The target was a Planctomycetota protein annotated as methylated-DNA-[protein]-cysteine S-methyltransferase DNA binding domain-containing protein.

Target sequence: MASTRAAEVAEVLWELKRAGKVATYTAIARRAGFSAGANGRAMKACLKTIRRDWPHLQWWRAISDDKTVKAGGEQEGHLKEIGIEPSGDPQDGRASLIVEDEAVMNWEAAEETEAAELG

Starting minibinder: QRRLSAREIRRELLRPALEHMREMRRSGLSRERYEAADRAFDEFMQADTFEGMSLEEALRLFEAFFAAA

Here is the predicted structure of the unmutated complex.
């Protein structure tokens, strides 16, 4: 079950990489057909599998629902490189992120763009 | 022998391609070769070269492309 779920998440991460966007755990899980849970436990397990099996996918585009990251950590560094900056001082070792709406994946908008290109 | 748009082929190839990359990862290739395959995968999957192919033709091209990586 974790293996199948992780593959579905991997497909979603590929979509995020192609679009240059990020998405919350809840949004990714919904796209992949499952629930991330209150603490995102199921999504964290998927991301562990993805970092092991598909290291080329950008696991760090999946952000927790509270939009925080480990301060000074790997994910923070990746997000900074694409313009998503932490705000204020870390709280309990976690930094809050400034996530602009245009950085967040919108599958409906992406599908409309593809349809217009055909039309 | 149905001809598909590049978008349709990309949607059909995504899961097999990801599973192929997982197999390559697990086979113990050097990091350099895996990273080269990753770049090739992204370029291949984003290209419109599949336009007008059958899925069978696209799968053969995919397999030949990654055998060279």
């Amino acid at each position: 079950m974790a293996s199948t779920r992780a593959a579905e998440v991997a497909e979603v991460l590929w979509e995020l990489k192609r679009a240059g966007k990020v998405a919350t755990y809840t949004a990714i899980a919904r796209r992949a057909g499952f629930s991330a849970g209150a603490n995102g436990r199921a999504m964290k397990a998927c991301l562990k599998t993805i970092r092991r099996d598909w290291p080329h996918l950008q696991w760090w585009r999946a952000i927790s629902d509270d939009k925080t990251v480990k301060a000074g950590g790997e994910q923070e560094g990746h997000l900074k490189e694409i313009g998503i900056e932490p705000s204020g001082d870390p709280q309990d070792g976690r930094a809050s992120l400034i996530v602009e709406d245009e950085a967040v994946m919108n599958w409906e908008a992406a599908e409309e763009t593809e349809a217009a290109e055909l039309g | 022998q149905r001809r598909l748009s590049a978008r349709e082929i990309r949607r059909e190839l995504l899961r097999p391609a990801l599973e192929h990359m997982r197999e390559m990862r697990r086979s113990g290739l050097s990091r350099e070769r895996y990273e080269a395959a990753d770049r090739a995968f992204d370029e291949f999957m984003q290209a419109d070269t599949f336009e007008g192919m059958s899925l069978e033709e696209a799968l053969r091209l995919f397999e030949a492309f990654f055998a060279a990586a």

All structures and binding outcomes described here came from computational prediction, and none was measured.

The first design made the replacements L14M/M21R/D38K in the starting binder, the initial parent. L14 had packed on target E11 and W14, M21 lay against target H56, and D38 touched H56 while forming a salt bridge with target K17. Our model estimated that the replacements greatly diminished binding. No reliable pose emerged. A lysine facing K17 would turn attraction into repulsion, although the other changes may have contributed.

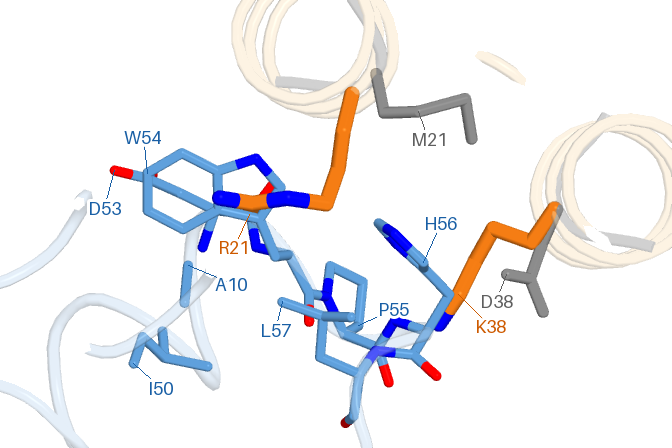
M21R and D38K laid onto the earlier design's pose near target W54, P55 and H56, with old side chains gray, new ones orange and target residues blue. The close-ups each come from a single predicted structure, whose polar contacts are dashed; the description keeps to bonds found in a majority of the models.

R25N/Y34L changed an arginine on the binder's first helix, which hydrogen bonded to the backbone of target R52 and touched D53 and P55, and a tyrosine on the second, which packed on target P55 and H56 and hydrogen bonded to H56. The prediction was that this helped binding greatly, and it became the parent. N25 hydrogen bonded to the backbones of both R52 and D53, while L34 kept the packing and binder R31 reached H56. Shorter side chains may have let this target loop sit closer, though neither replacement was tested alone.

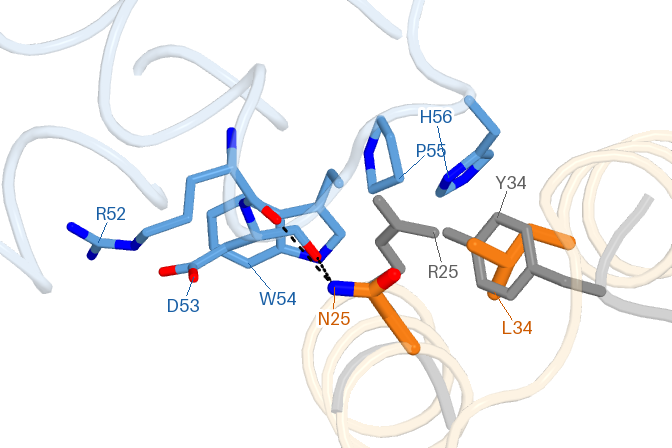
R25N and Y34L beside target R52, D53, P55 and H56.

M21E/R22Y/L34N altered binder residues along the same loop: M21 rested on target H56, R22 on D53 and W54, and L34 on P55 and H56. With these replacements, the predicted association deteriorated sharply. The model found no convincing placement. Putting a carboxylate and an amide where nonpolar side chains had covered rings was a plausible cause.

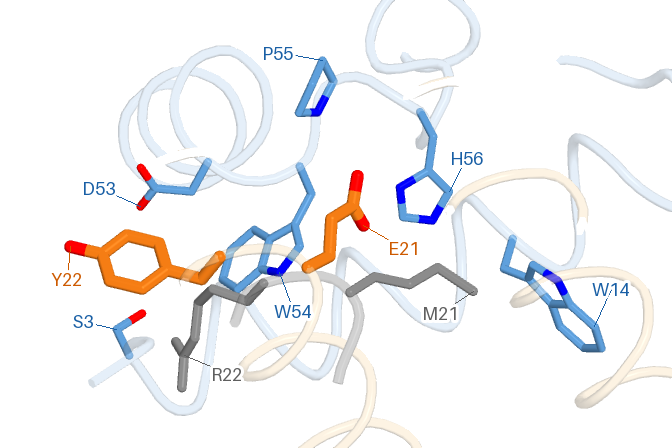
R22Y and M21E near target D53, W54 and H56.

R22F/R31G/L34M revisited binder R22 and L34 and removed the side chain of binder R31, which lay on target H56. If these replacements were made, the model suggested, binding would be badly compromised. F22 still packed on target D53 and W54, but neither G31 nor M34 held a steady contact, and binder D38 lost its hydrogen bond to H56. The second helix had apparently loosened its hold on the loop.

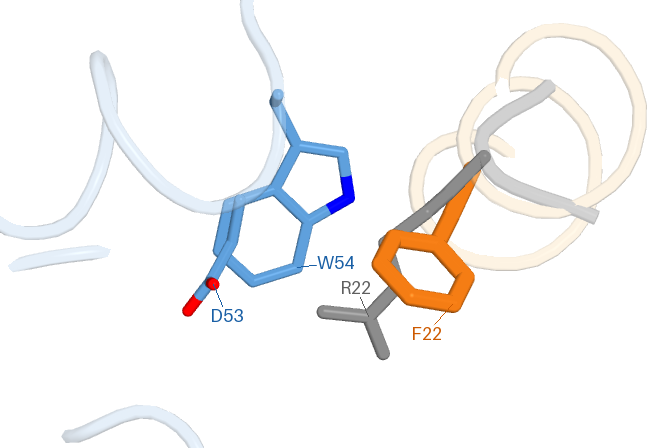
R22F beside target D53 and W54, with the old binder laid onto the new pose.

In R11A/L18E/E35L, the binder gave up a salt bridge from R11 to target E15 and a contact from E35 to target H56. L18 had nestled among target A10, E11, W54 and L57, with a backbone hydrogen bond to W54. Compared with the parent, this design was predicted to have much lower affinity. It had no dependable pose. I suspected L18E most, since it would bury a charge in a largely nonpolar pocket next to another glutamate.

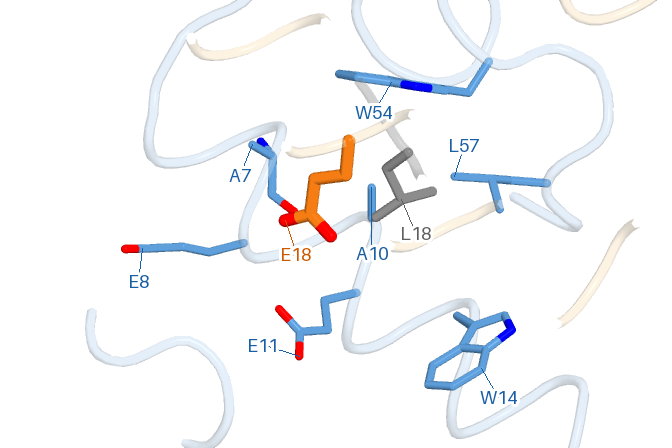
L18E among target A10, E11, W54 and L57.

M21I/S27R/D48G replaced the binder methionine on target H56 and two residues with no steady target contact. Computationally, this binder bound more favorably than the parent and took its place. I21 still packed on H56, and R27 and G48 stayed clear of the target. Isoleucine may have offered a less flexible surface, or glycine may have eased the binder's loop, but the contacts did not explain the gain.

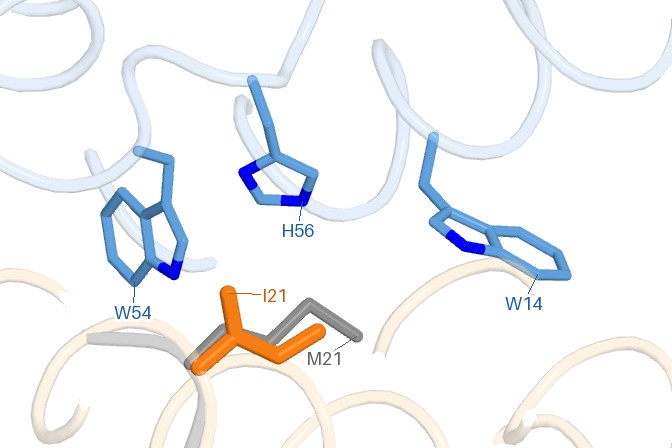
M21I near target W14, W54 and H56.

L34F/D38E enlarged two binder side chains. L34 sat on target P55 and H56, while D38 hydrogen bonded to target W14 and H56 and paired with K17. Our model estimated a large loss of binding. F34 made no steady contact, and E38 kept the salt bridge but lost the hydrogen bonds. The extra bulk and length probably disturbed a close fit around H56.

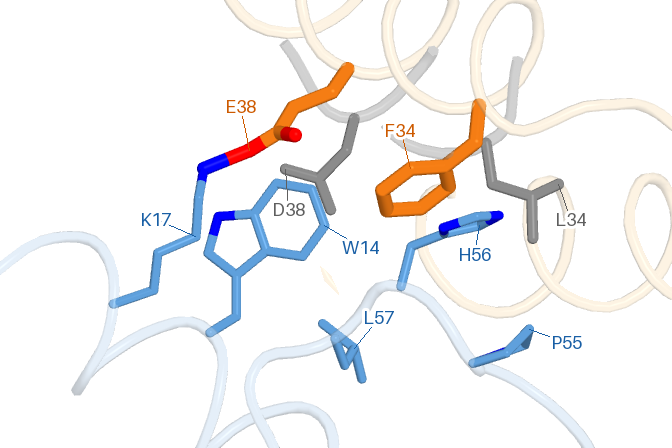
D38E and L34F near target W14, K17, P55 and H56.

R7Q/R31V/L34F changed binder R7, which lay against target E114, along with binder R31 and L34, both on target P55 and H56. In the prediction, these replacements hurt binding badly. Q7 shifted to target E111, and V31 only grazed the loop. F34 did pack there this time, but binder D38 again lost its hydrogen bond to H56, so the phenylalanine may have crowded its neighbors.

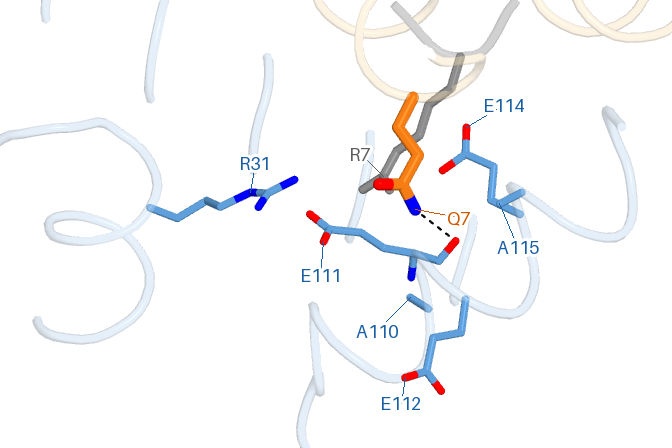
R7Q near target E111 and E114.

P16A/Q46A/E51I involved binder residues that did little at the interface: Q46 brushed target R18, and P16 and E51 made no steady contact. With these replacements, the modelled association improved, and they were carried forward. I51 and binder A6 now packed on target L118, and binder R10 on E114. Isoleucine likely extended a nonpolar patch around L118, while removing a proline may have steadied the first helix. Their contributions could not be separated.

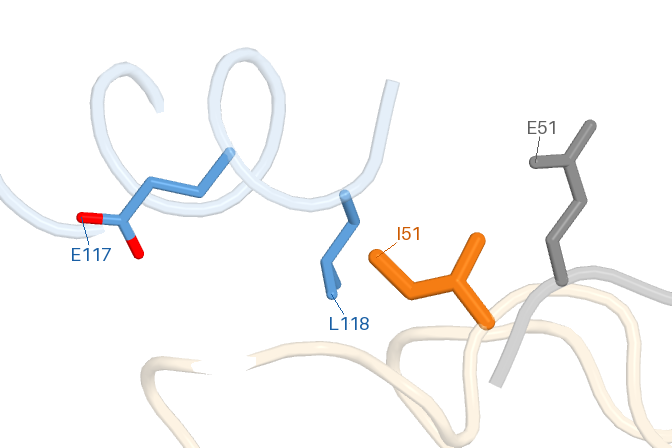
E51I beside target E117 and L118.

I21V/F41Y/D42N made conservative changes to binder I21, on target H56, F41, on target W14, and D42, which hydrogen bonded to W14 and paired with target K17. Were they made, predicted binding would be compromised. All three new residues still touched the target, but N42 lost the polar contacts, and binder D38 and F50 came off H56 and L118, respectively. No single cause stood out.

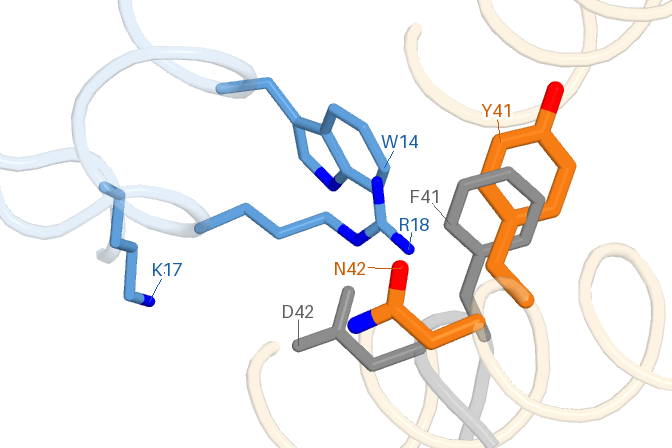
D42N and F41Y near target W14, K17 and R18.

F50Y/E63T added a hydroxyl to the binder phenylalanine packed on target L118 and changed a third-helix residue with no steady contact. The design was predicted to roughly preserve the parent's affinity and was not adopted. Y50 only skimmed L118 and T63 stayed away, suggesting that this peripheral contact had some slack.

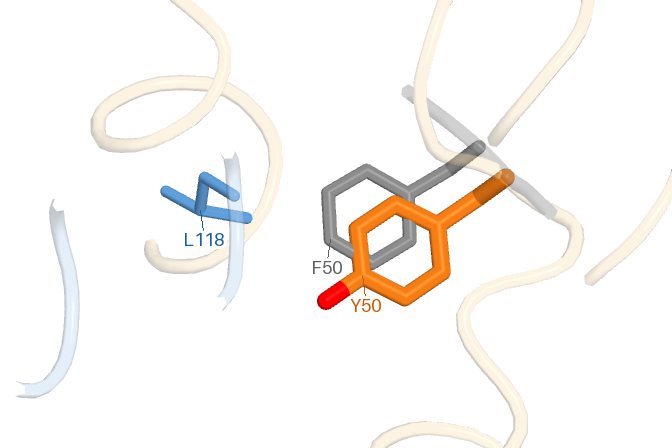
F50Y beside target L118.

L14D/I51Y changed the binder leucine lying on target E11 and W14 and the isoleucine on target L118. Computationally, this binder bound less favorably than the parent. D14 formed a salt bridge with target R18 but left E11, and binder I21 moved from target H56 to W14. Y51 kept its contact. The new ion pair probably did not repay the loss of leucine's nonpolar bulk.

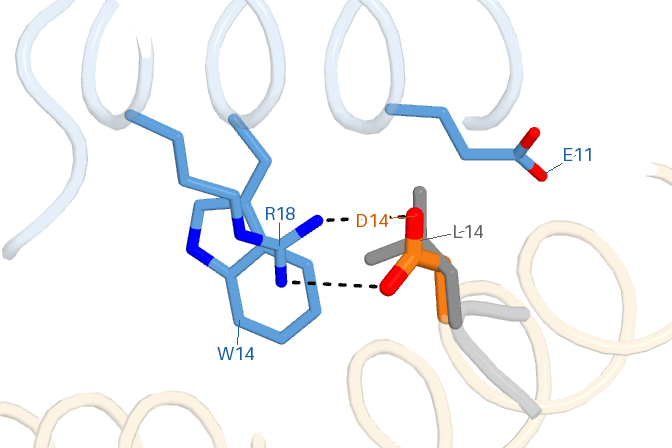
L14D among target E11, W14 and R18.

R7H/R10Y/R22D replaced three binder arginines. R7 and R10 formed salt bridges with target E114, R10 also touching L118 and lying near R18, while R22 packed on target D53 and W54. Our model estimated that binding was severely diminished. The complex could not be placed with confidence. Stripping positive charge from opposite E114 and setting an aspartate beside D53 were both likely to be costly.

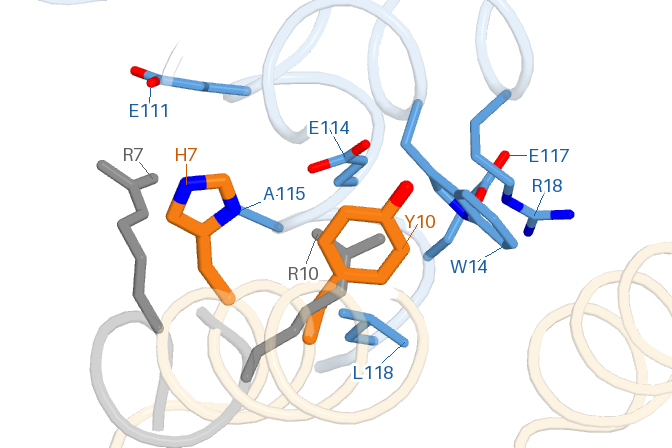
R10Y and R7H near target R18, E111, E114 and L118.

R7E/F41W reversed the charge of the binder residue paired with target E114 and enlarged the ring resting on target W14. The calculation indicated that this hurt binding considerably. E7 sat near the like-charged E114, and binder A6 and R10 lost their packing on target L118 and E114. W41 still lay on W14, so repulsion seemed the simpler explanation, though its size could also have mattered.

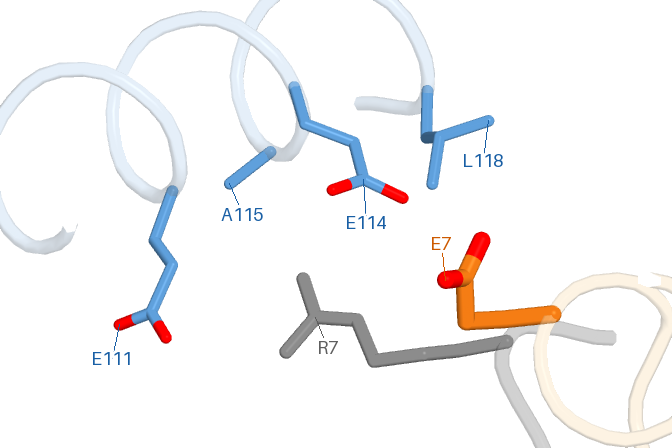
R7E near target E111, E114 and L118.

R31I/F41L/D42G changed binder R31, by now only brushing target P55, together with F41, on target W14, and D42, bonded to W14 and K17. With these replacements, the predicted association held, and the parent stayed. I31 packed on target P55 and H56, L41 remained on W14, and G42 made little contact. Binder D38 gained hydrogen bonds to W14 and H56, perhaps compensating for the missing aspartate.

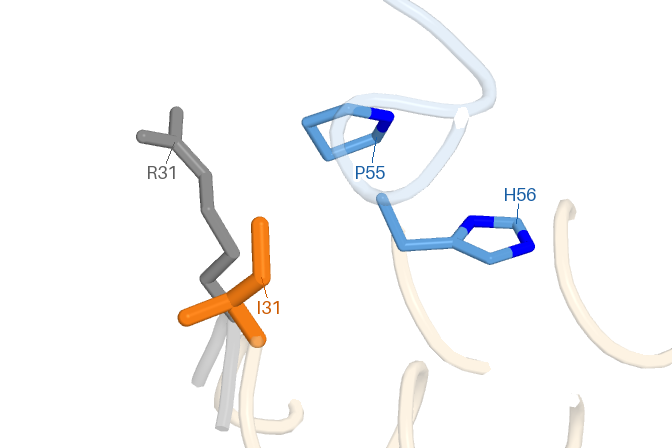
R31I beside target P55 and H56.

R15K/I21T replaced the binder arginine that formed salt bridges with target E8 and E11 and the isoleucine on target H56. If they were made, the model suggested, binding would be essentially untouched, so the parent was kept. K15 lay on E11 without the salt bridges, and T21 still packed on H56. Those exposed ion pairs may have been worth little, and threonine retained isoleucine's branched shape.

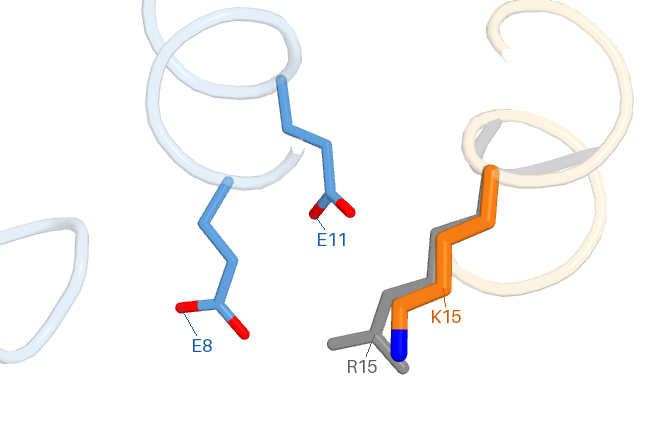
R15K beside target E8 and E11.

L14R/R15Q/R31L changed binder L14, on target E11 and W14, R15, paired with target E8 and E11, and R31, at the edge of target P55. Relative to the parent, it was predicted to reduce affinity greatly. R14 touched E11 but abandoned W14, Q15 scarcely reached E11, and binder R10 lost target E114, although L31 packed on P55 and H56. As with aspartate, a charge at position 14 seemed a poor substitute for leucine.

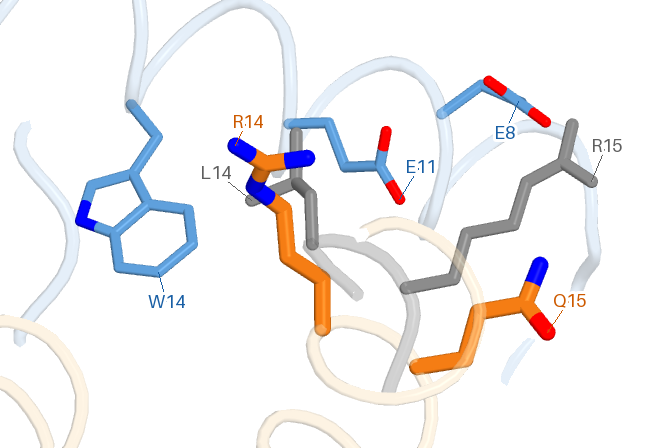
L14R and R15Q near target E8, E11 and W14.

R31I/D42G/M45L changed binder R31 and M45, which only grazed target P55 and W14, respectively, and D42, with its bonds to target W14 and K17. Computationally, this binder bound more favorably than the parent and replaced it. I31 packed on P55 and L45 on W14, while binder D38 again hydrogen bonded to W14 and H56. The earlier design with R31I/D42G had merely matched the same parent, so the difference lay in adding L45, keeping F41, or both, probably through better coverage of the tryptophan.

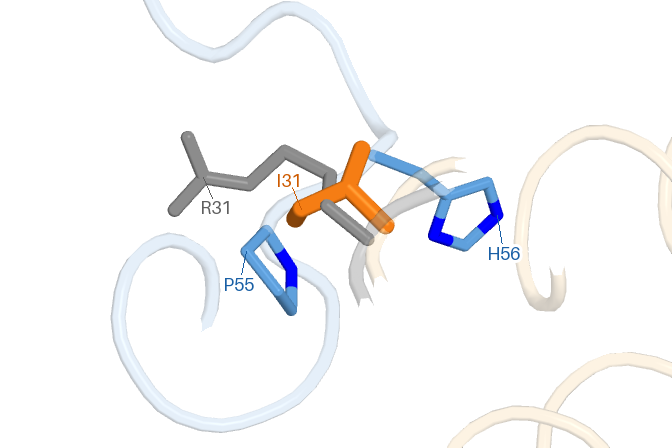
R31I next to target P55 and H56.

That design was the best overall, with a confidently modelled interface and predicted binding far better than the starting binder's. It had accumulated R25N/Y34L, M21I/S27R/D48G, P16A/Q46A/E51I and R31I/D42G/M45L.

Final sequence: QRRLSAREIRRELLRAALEHIREMNRRGLSIERLEAADRAFGEFLAAGTFIGMSLEEALRLFEAFFAAA

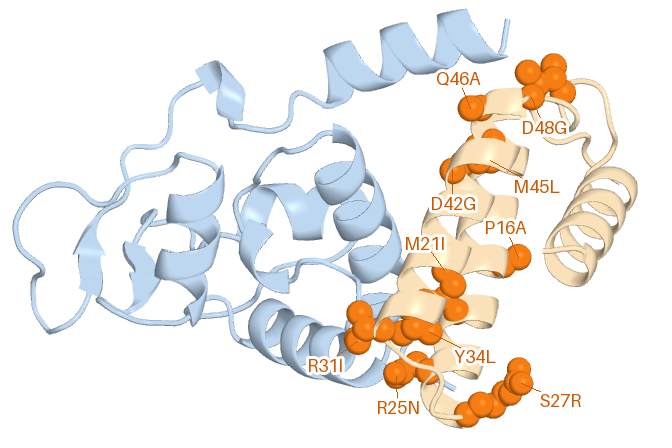
The whole final complex, with the target pale blue, the binder pale orange and side chains that differ from the start as orange spheres.

Taken together, the predictions favored a binder that covered target W14 with nonpolar side chains, L14, F41 and L45, and seated L18 against target A10, E11 and W54. Along the target loop from R52 to H56, they favored compact aliphatic residues at binder positions 21, 31 and 34, an asparagine at 25 to bond with the backbone, and an arginine at 22 beside D53. A short aspartate at binder position 38 suited target W14 and H56. Binder R7 and R10 complemented target E114, and A6, F50 and I51 gave target L118 a nonpolar neighborhood.

The model tolerated lysine at binder position 15, threonine at 21, leucine at 41, glycine at 42 and tyrosine at 50. It disfavored designs with charges at 14, 18 or 21, with R7 or R22 replaced, with L34 exchanged for an aromatic, methionine or asparagine, or with a longer or positive residue at 38. Because every design combined replacements, these remained inferred preferences for individual positions.